The target was the aspartyl/asparaginyl/proline hydroxylase domain-containing protein of Litorimonas cladophorae.

Target sequence: MDPHVVDRVKLPLSYDAARLRAEYDAMGLHPYMFYSTVMLKLPHERKPEDPPTRSPYIMSLIEAFNQHTQVTLARLLRLEPGSEVRQHCDPMLGLEVPDSVVRLTIPIFGGENVTFYLNDTPVPMQAGECWYLKLSDQHRITHGGLEERVNLTIDMKPTQWVRDLIQDSYTAAQSHS

Starting minibinder sequence: GFEEALRRVREAKTFEEAVREYRKYVRELLAAGLYPENVAVSLQLYELKLAVEEVERREKAAQ

In silico complex, binder last:
Amino acid sequence: MDPHVVDRVKLPLSYDAARLRAEYDAMGLHPYMFYSTVMLKLPHERKPEDPPTRSPYIMSLIEAFNQHTQVTLARLLRLEPGSEVRQHCDPMLGLEVPDSVVRLTIPIFGGENVTFYLNDTPVPMQAGECWYLKLSDQHRITHGGLEERVNLTIDMKPTQWVRDLIQDSYTAAQSHS
Amino acid sequence: GFEEALRRVREAKTFEEAVREYRKYVRELLAAGLYPENVAVSLQLYELKLAVEEVERREKAAQ
């Protein structure tokens, strides 16, 4: 597989969207943090003041990846209603980039009238799914909805394990299309 | 920049003032085409959030 050609892959990982949402709600986050982050895993060893302990399902999800590869960052990315992320690329995010970071995206909620465009094509992400997106390519987000959009993102070292997961998922998707 | 924003949040006397300074910095980042997906931006906003929470704790303790 040519990593420069594959721009999106839905992975064979599915999470309970209701539990993700319930744990997000239990955090009691103040509205001022729209278009910001909630840090769940920092690049360094976790400190006692790090992300809330009220998210055992989310944290166990992150740890499951961490047992196979080094998770370097995990965040909740919050997008304010009526906002946008203008077209851009993130050169260090993708399998094709040396010393890159692989970012997986798990939508939690708020997808109504929110569109993620990758290479000018909408990505049909649903809550609880897990996607690899080639974010080194051009992408943008529009939010015409009425509630915040929240995604869990997990950054990890591009080990052979995660490369194989993405490749096998892409190969499987090609066989069933 | 970030150091100035952090100073202004830390100097805030109320939670509401701290939140205004936080959101002001977010608007500056967006105007510069810097988005939270960027790790450095994420870490800056994390530090600002901690400072806002400290102002909130101080305000509550004074009540």

All structures and outcomes described here were computed predictions, and none was tested by experiment.

## Mutant 1

The first mutant carried F15→Y/A31→E/V39→I. In binder helix 2, F15 had packed against target H30 and A31 had grazed target R86, while V39 in helix 3 had rested on target L73. The mutant came out behind the starting design in the prediction. It could not be placed reliably on the target, so no single mutation could be blamed.

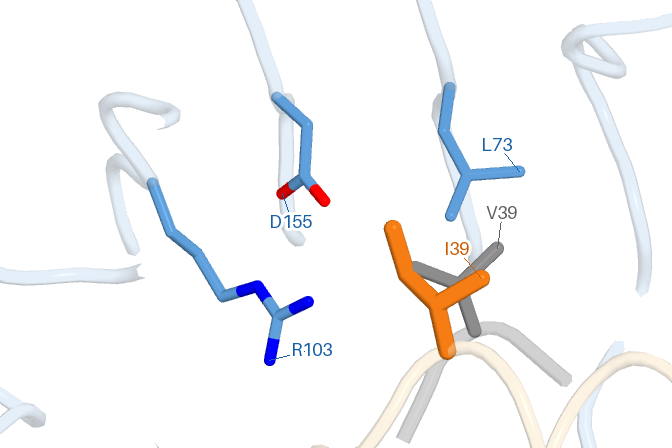
V39→I near target L73, R103 and D155, with the old side chain in gray, the new one in orange and target residues in blue. Throughout, dashed lines are the polar contacts of just the one model drawn; the text counts only contacts that most of the models share.

## Mutant 2

In E11→A/E37→D/S42→F, E11 of helix 1 had no lasting target contact. The backbone of loop residue E37 had hydrogen-bonded to target R75 and R103, and S42 in helix 3 to target T37 and R75. The predicted loss was large, and no dependable complex emerged. Phenylalanine may have been too bulky for the serine's polar site, although it was not tested alone.

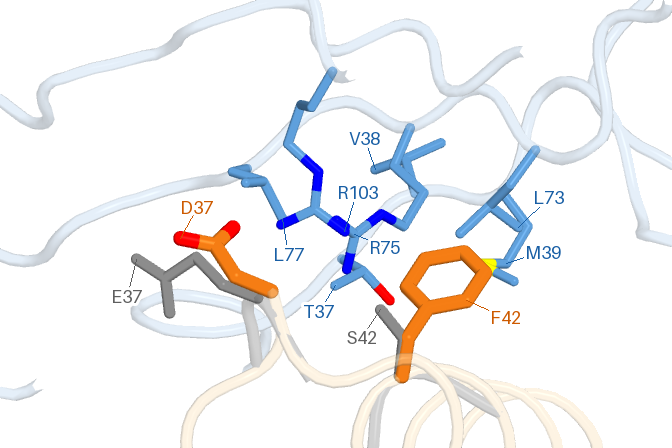
E37→D/S42→F overlaid on the parent's pose, near target T37, R75 and R103.

## Mutant 3

F15→Y/V19→F/P36→V altered two helix 2 residues that had lain against target H30 and Y32, respectively. The loop proline had touched target Y35, with its backbone hydrogen-bonded to target R75. A predicted loss followed. The binding arrangement was uncertain, leaving the cause unresolved.

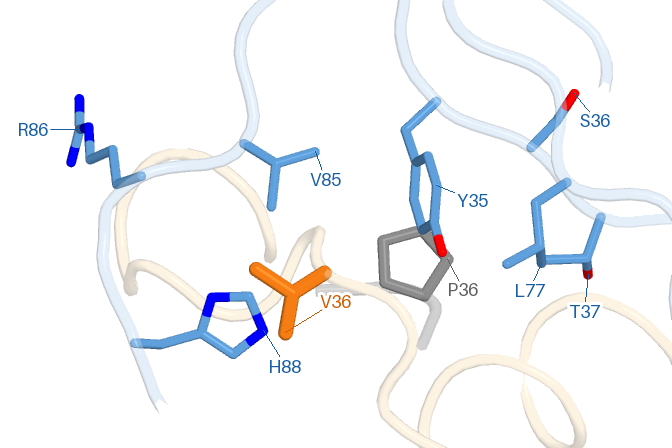
P36→V beside target Y35, S36, T37 and V85.

## Mutant 4

P36→V/Y46→I/V52→I combined the same loop mutation with two in helix 3. There, Y46 had packed against target M39 and L42 and hydrogen-bonded to target D50, whereas V52 had no steady partner. This mutant came out far behind in the prediction and had no well-defined placement. Isoleucine lacks tyrosine's reach and hydroxyl, which may have contributed.

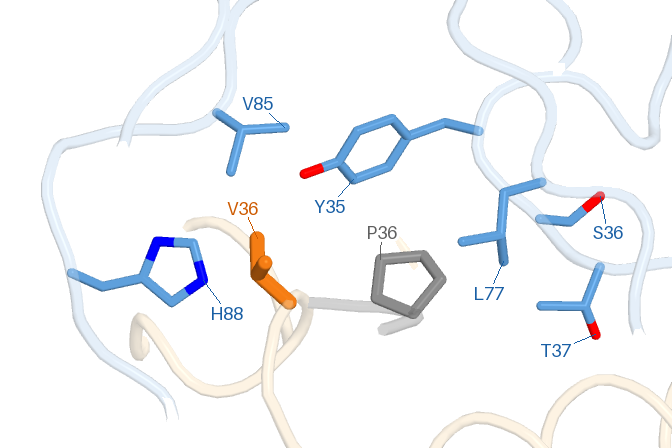
P36→V overlaid on the parent's pose, near target Y35, S36 and L77.

## Mutant 5

E53→F replaced a helix 3 glutamate that had made no consistent contact with the target. The result was a large predicted loss, with no reliable bound structure. The contacts did not explain it, though exchanging a charge for a hydrophobic ring might have disturbed how the helix faced the target.

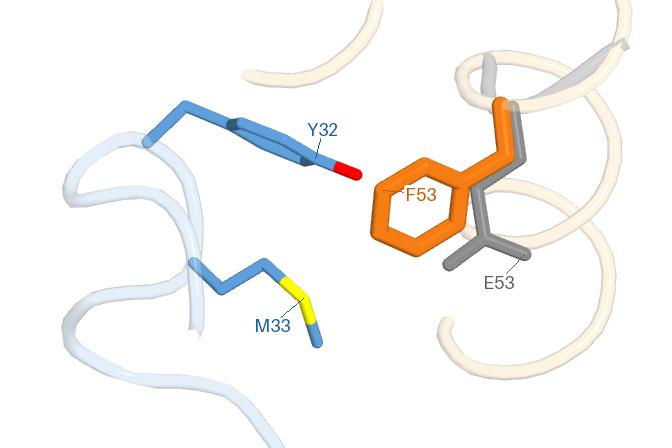
E53→F overlaid on the parent's pose, near target Y32 and M33.

## Mutant 6

R23→L/P36→L/E37→Y changed helix 2 and the loop. Binder R23 had packed against target Y32, hydrogen-bonded to its backbone and formed a salt bridge with target E80. Binder P36 had contacted target Y35 and R75, and the E37 backbone target R75 and R103. The mutant came out ahead in the prediction and became the parent sequence.

The binder shifted, placing L23 on target M33 and L36 on target S36. Its Y37 kept the backbone bond to target R75, packed against target T37, L77, R78 and V85, and hydrogen-bonded to the backbone of target R78 and L79. Binder Y35 gained a hydrogen bond to target H88 and K49 reached target Y35, while L30 lost its contacts and binder Y35 its bond to the target R86 backbone. Broader loop packing may have helped, but the three mutations were not separated.

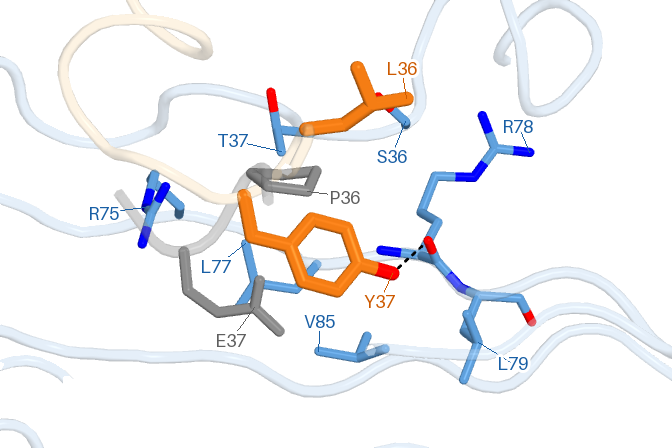
P36→L/E37→Y among target S36, T37, R75, L77, R78, L79 and V85.

## Mutant 7

Next came V26→K/Y35→N/K49→E. In the new parent sequence, V26 of helix 2 had no steady contact, loop residue Y35 lay against target V85 and H88 and hydrogen-bonded to the latter, and K49 of helix 3 touched target Y35. The combination gave a predicted gain and was carried forward.

Binder K26 hydrogen-bonded to the backbone of target F34, N35 retained the bond to target H88, and E49 still lay on target Y35. Binder E56 also gained a hydrogen bond to target H30. The added polar contacts plausibly outweighed the lost aromatic packing.

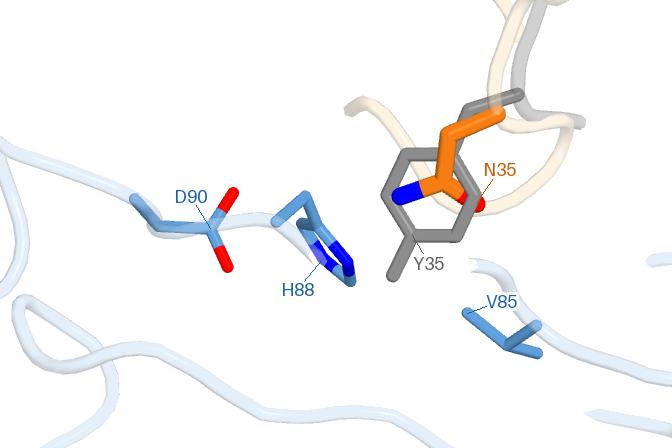
Y35→N near target V85, H88 and D90.

## Mutant 8

K26→Y exchanged the helix 2 lysine that had bonded to the backbone of target F34. It fell far behind the parent sequence in the prediction, and its position on the target was undetermined. A rigid ring probably could not reach that backbone as the flexible lysine had.

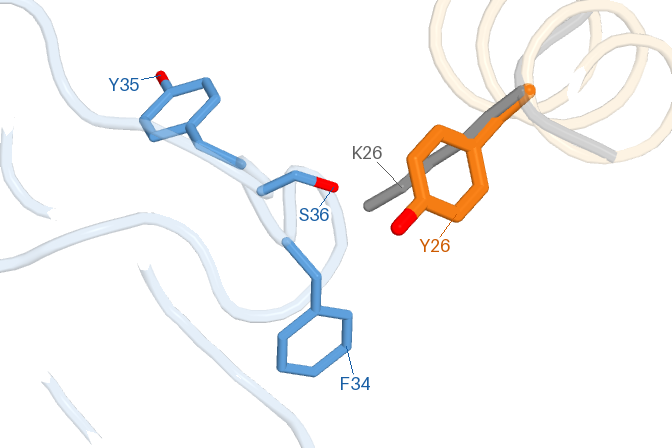
K26→Y overlaid on the parent's pose, beside target F34, Y35 and S36.

## Mutant 9

Y37→E restored the original loop residue in place of the tyrosine that had contacted target S36, T37, R75, L77, R78, L79 and V85. The prediction was about level, and the parent sequence was retained. Binder E37 kept the backbone bond to target R75 and packing against target L77, while K26 lost its bond to target F34. The ring's extra contacts therefore seemed dispensable in this background.

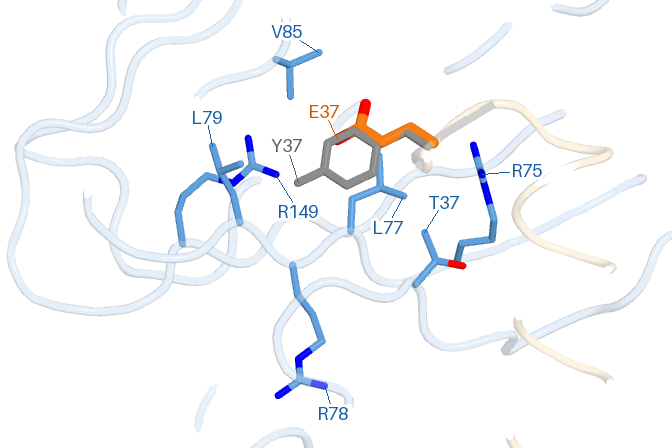
Y37→E among target T37, R75, L77, R78 and V85.

## Mutant 10

N38→W altered a loop residue that had only brushed target R75. A large predicted loss resulted, without a credible docked arrangement. Tryptophan may have crowded the site or changed the shape of the loop leading into helix 3.

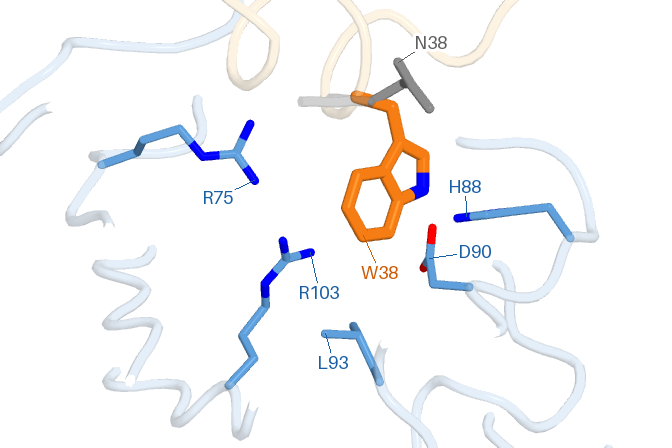
N38→W overlaid on the parent's pose, near target R75, H88, D90 and R103.

## Mutant 11

In N35→R/S42→N/E49→R, loop residue N35 had hydrogen-bonded to target H88. In helix 3, S42 had contacted target T37 and R75, and E49 target Y35. The mutant came out far behind in the prediction, and its contacts could not be assigned. Larger side chains, or added positive charge near an arginine-rich target surface, were possible causes.

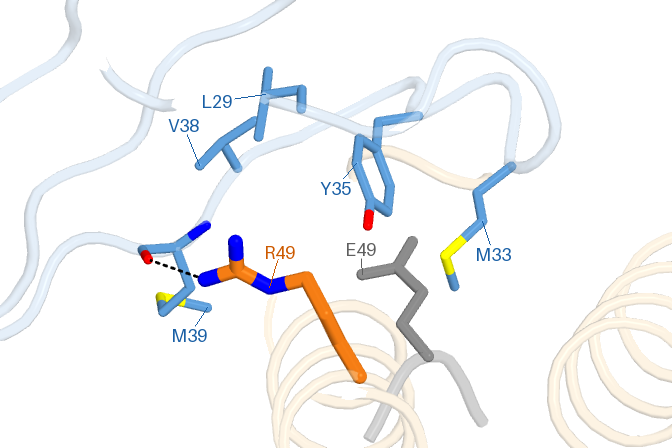
E49→R near target M33, Y35, V38 and M39.

## Mutant 12

K24→R exchanged one basic residue for another at a helix 2 position with no steady target contact. It produced a large predicted gain and became the parent sequence. Binder R24 likewise had no lasting partner, and the only contact change was that Y37 stopped packing against target R78. The interface thus offered no explanation, although arginine may have stabilized the binder's own helix.

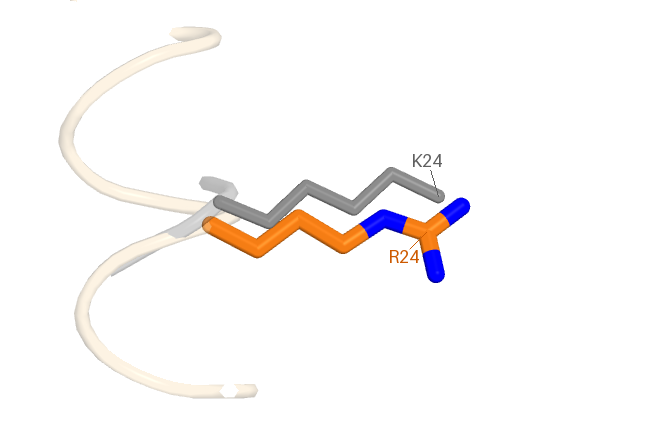
K24→R, with no target residue close enough to be drawn.

## Mutant 13

V19→I/L36→R/S42→A spanned helix 2, the loop and helix 3. Binder V19 had touched target Y32 and M33, L36 target S36, and S42 target T37 and R75. The prediction was essentially unchanged, and the mutations were not kept.

Binder I19 and Y22 now contacted target F34 and Y35, while Y22 and V52 left target M33. Binder R36 added a hydrogen bond to target S36 and a salt bridge to target E80, but A42 only skimmed target M39 and R75. New and lost contacts may have offset each other.

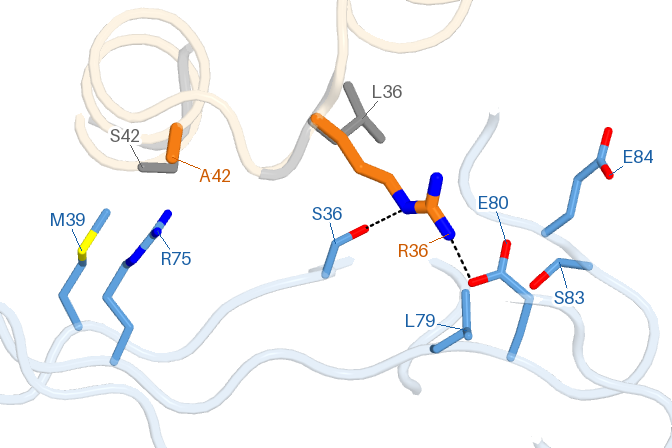
L36→R/S42→A with target S36, M39, R75 and E80.

## Mutant 14

E56→L replaced the helix 3 glutamate that had hydrogen-bonded to target H30. The predicted loss was large, and the binder found no settled position. Leucine's side chain cannot form that bond, suggesting that a polar partner for the histidine mattered.

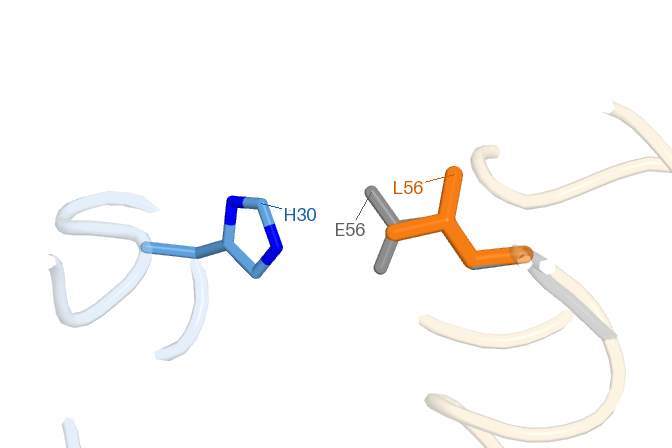
E56→L overlaid on the parent's pose, beside target H30.

## Mutant 15

In F15→I/L36→M/Y37→F, F15 of helix 2 had rested on target H30 and Y32. In the loop, L36 had touched target S36, and Y37 had contacted target S36, T37, R75, L77, V85 and the R78 backbone. This mutant finished far behind in the prediction.

Binder I15 made no steady contact and M36 only glancing ones. Binder F37 kept much of the packing but lost the hydrogen bond to target R78. Since glutamate at position 37 had also lacked that bond without a clear penalty, the lost contacts at position 15 or 36 seemed the likelier cause.

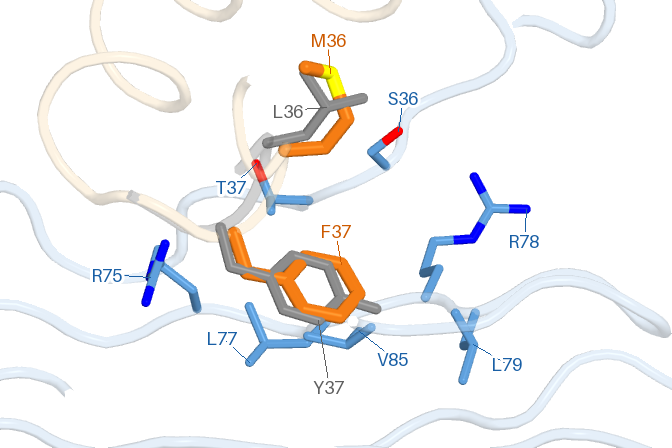
L36→M/Y37→F among target S36, T37, R75, L77, R78 and V85.

## Mutant 16

V39→E/S42→F/L43→Y changed the start of helix 3, where V39 had met target L73, S42 target T37 and R75, and L43 target M39 and P43. The outcome was a large predicted loss with no trustworthy complex. A charge beside the target leucine and two bulky rings probably suited this closely packed surface poorly.

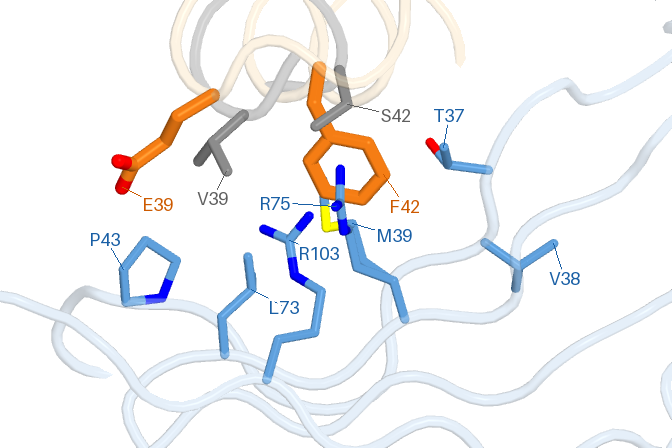
V39→E/S42→F overlaid on the parent's pose, near target T37, M39, L73 and R75.

## Mutant 17

Y22→I/K26→I/Y37→R replaced two helix 2 residues that had contacted target M33 and the F34 backbone, respectively, and the loop tyrosine lying on target S36, T37, L77 and V85. The mutant came out far behind in the prediction, with its orientation unresolved. Isoleucine could not supply the lysine's hydrogen bond, and arginine may have been repelled by target R75 and R78, but neither effect was isolated.

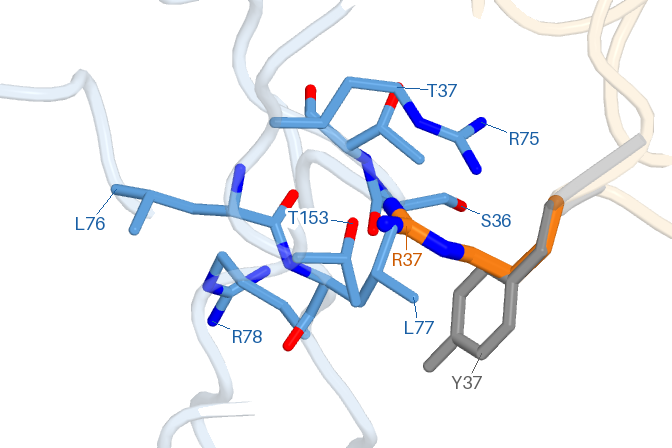
Y37→R overlaid on the parent's pose, near target T37, R75, L77 and R78.

## Mutant 18

E49→Y substituted the helix 3 glutamate that had lain against target Y35. It brought a large predicted loss. The new ring packed against target F34 and Y35, and binder Y22 also reached target Y35. However, binder V19 and Y22 left target M33, and Y37 left target T37, so accommodating the ring appeared to cost packing elsewhere.

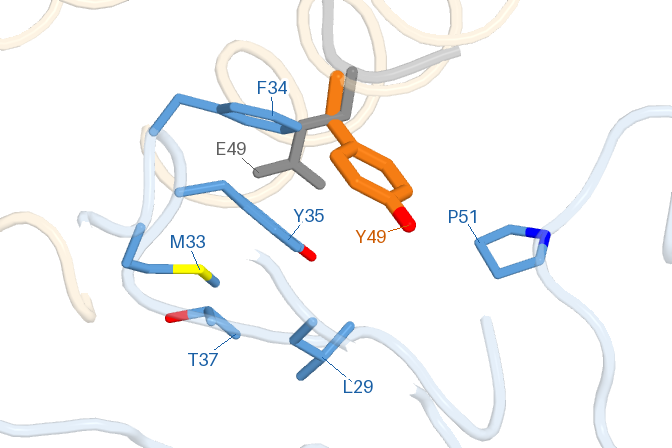
E49→Y near target M33, F34, Y35 and T37.

## Mutant 19

F15→Y added a hydroxyl to the helix 2 ring that had packed against target H30 and Y32. The mutant came out behind the parent sequence in the prediction. Binder Y15 still touched target H30 and now hydrogen-bonded to it, but lost target Y32, while V19, Y22 and V52 all lost target M33. The new bond apparently did not compensate for that hydrophobic packing.

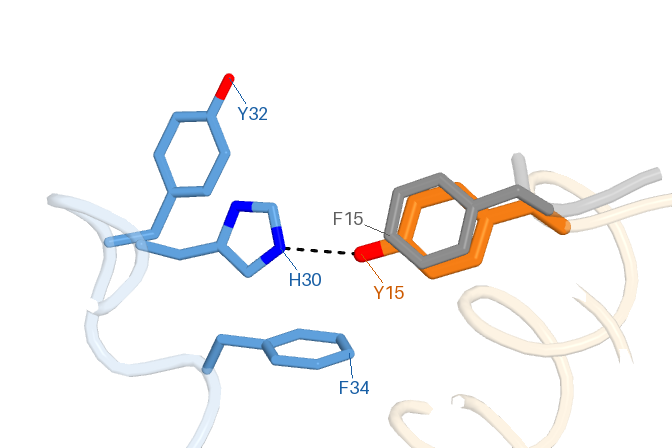
F15→Y beside target H30, Y32 and F34.

## Final design and target preferences

Mutant 12 was the best design overall. It carried R23→L/K24→R/V26→K/Y35→N/P36→L/E37→Y/K49→E and came out far ahead of the starting design in the prediction, with a confidently modelled interface.

Final sequence: GFEEALRRVREAKTFEEAVREYLRYKRELLAAGLNLYNVAVSLQLYELELAVEEVERREKAAQ

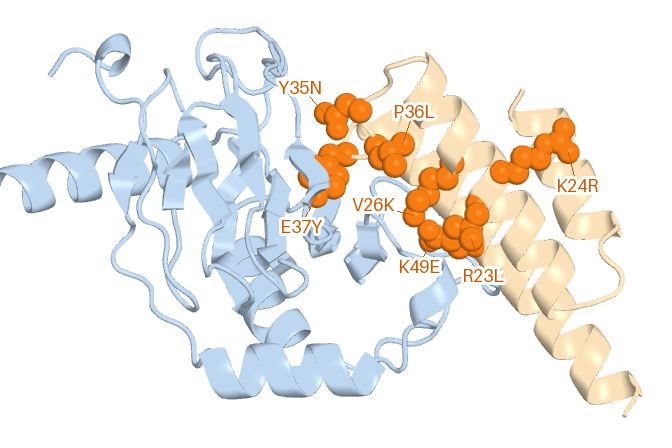
The final complex, with the target in pale blue, the binder in pale orange and side chains that differ from the start as orange spheres.

The predictions favored hydrophobic and aromatic packing around target H30, Y32 and M33, supplied by binder F15, V19, Y22 and V52. They also favored polar side chains nearby, with K26 bonding to the target F34 backbone, E56 bonding to target H30 and E49 lying on target Y35. Arginine was preferred to lysine at binder position 24 despite making no steady contact.

Along helix 3, the best design covered target L73, M39, P43 and L42 with aliphatic V39 and L43 and aromatic Y46. Binder Y46 also hydrogen-bonded to target D50, and E47 paired with target K47. Position 42 appeared to need a small side chain, though it was only varied in combinations. In the loop, N35 bonded to target H88, L36 rested on target S36, and position 37 accepted tyrosine or glutamate, both keeping the backbone bond to target R75.

The predictions disfavored tyrosine at binder positions 15, 26 and 49, tryptophan at 38, phenylalanine at 53 and leucine at 56. Added bulk or a new contact brought no predicted gain when it came at the expense of packing around target M33.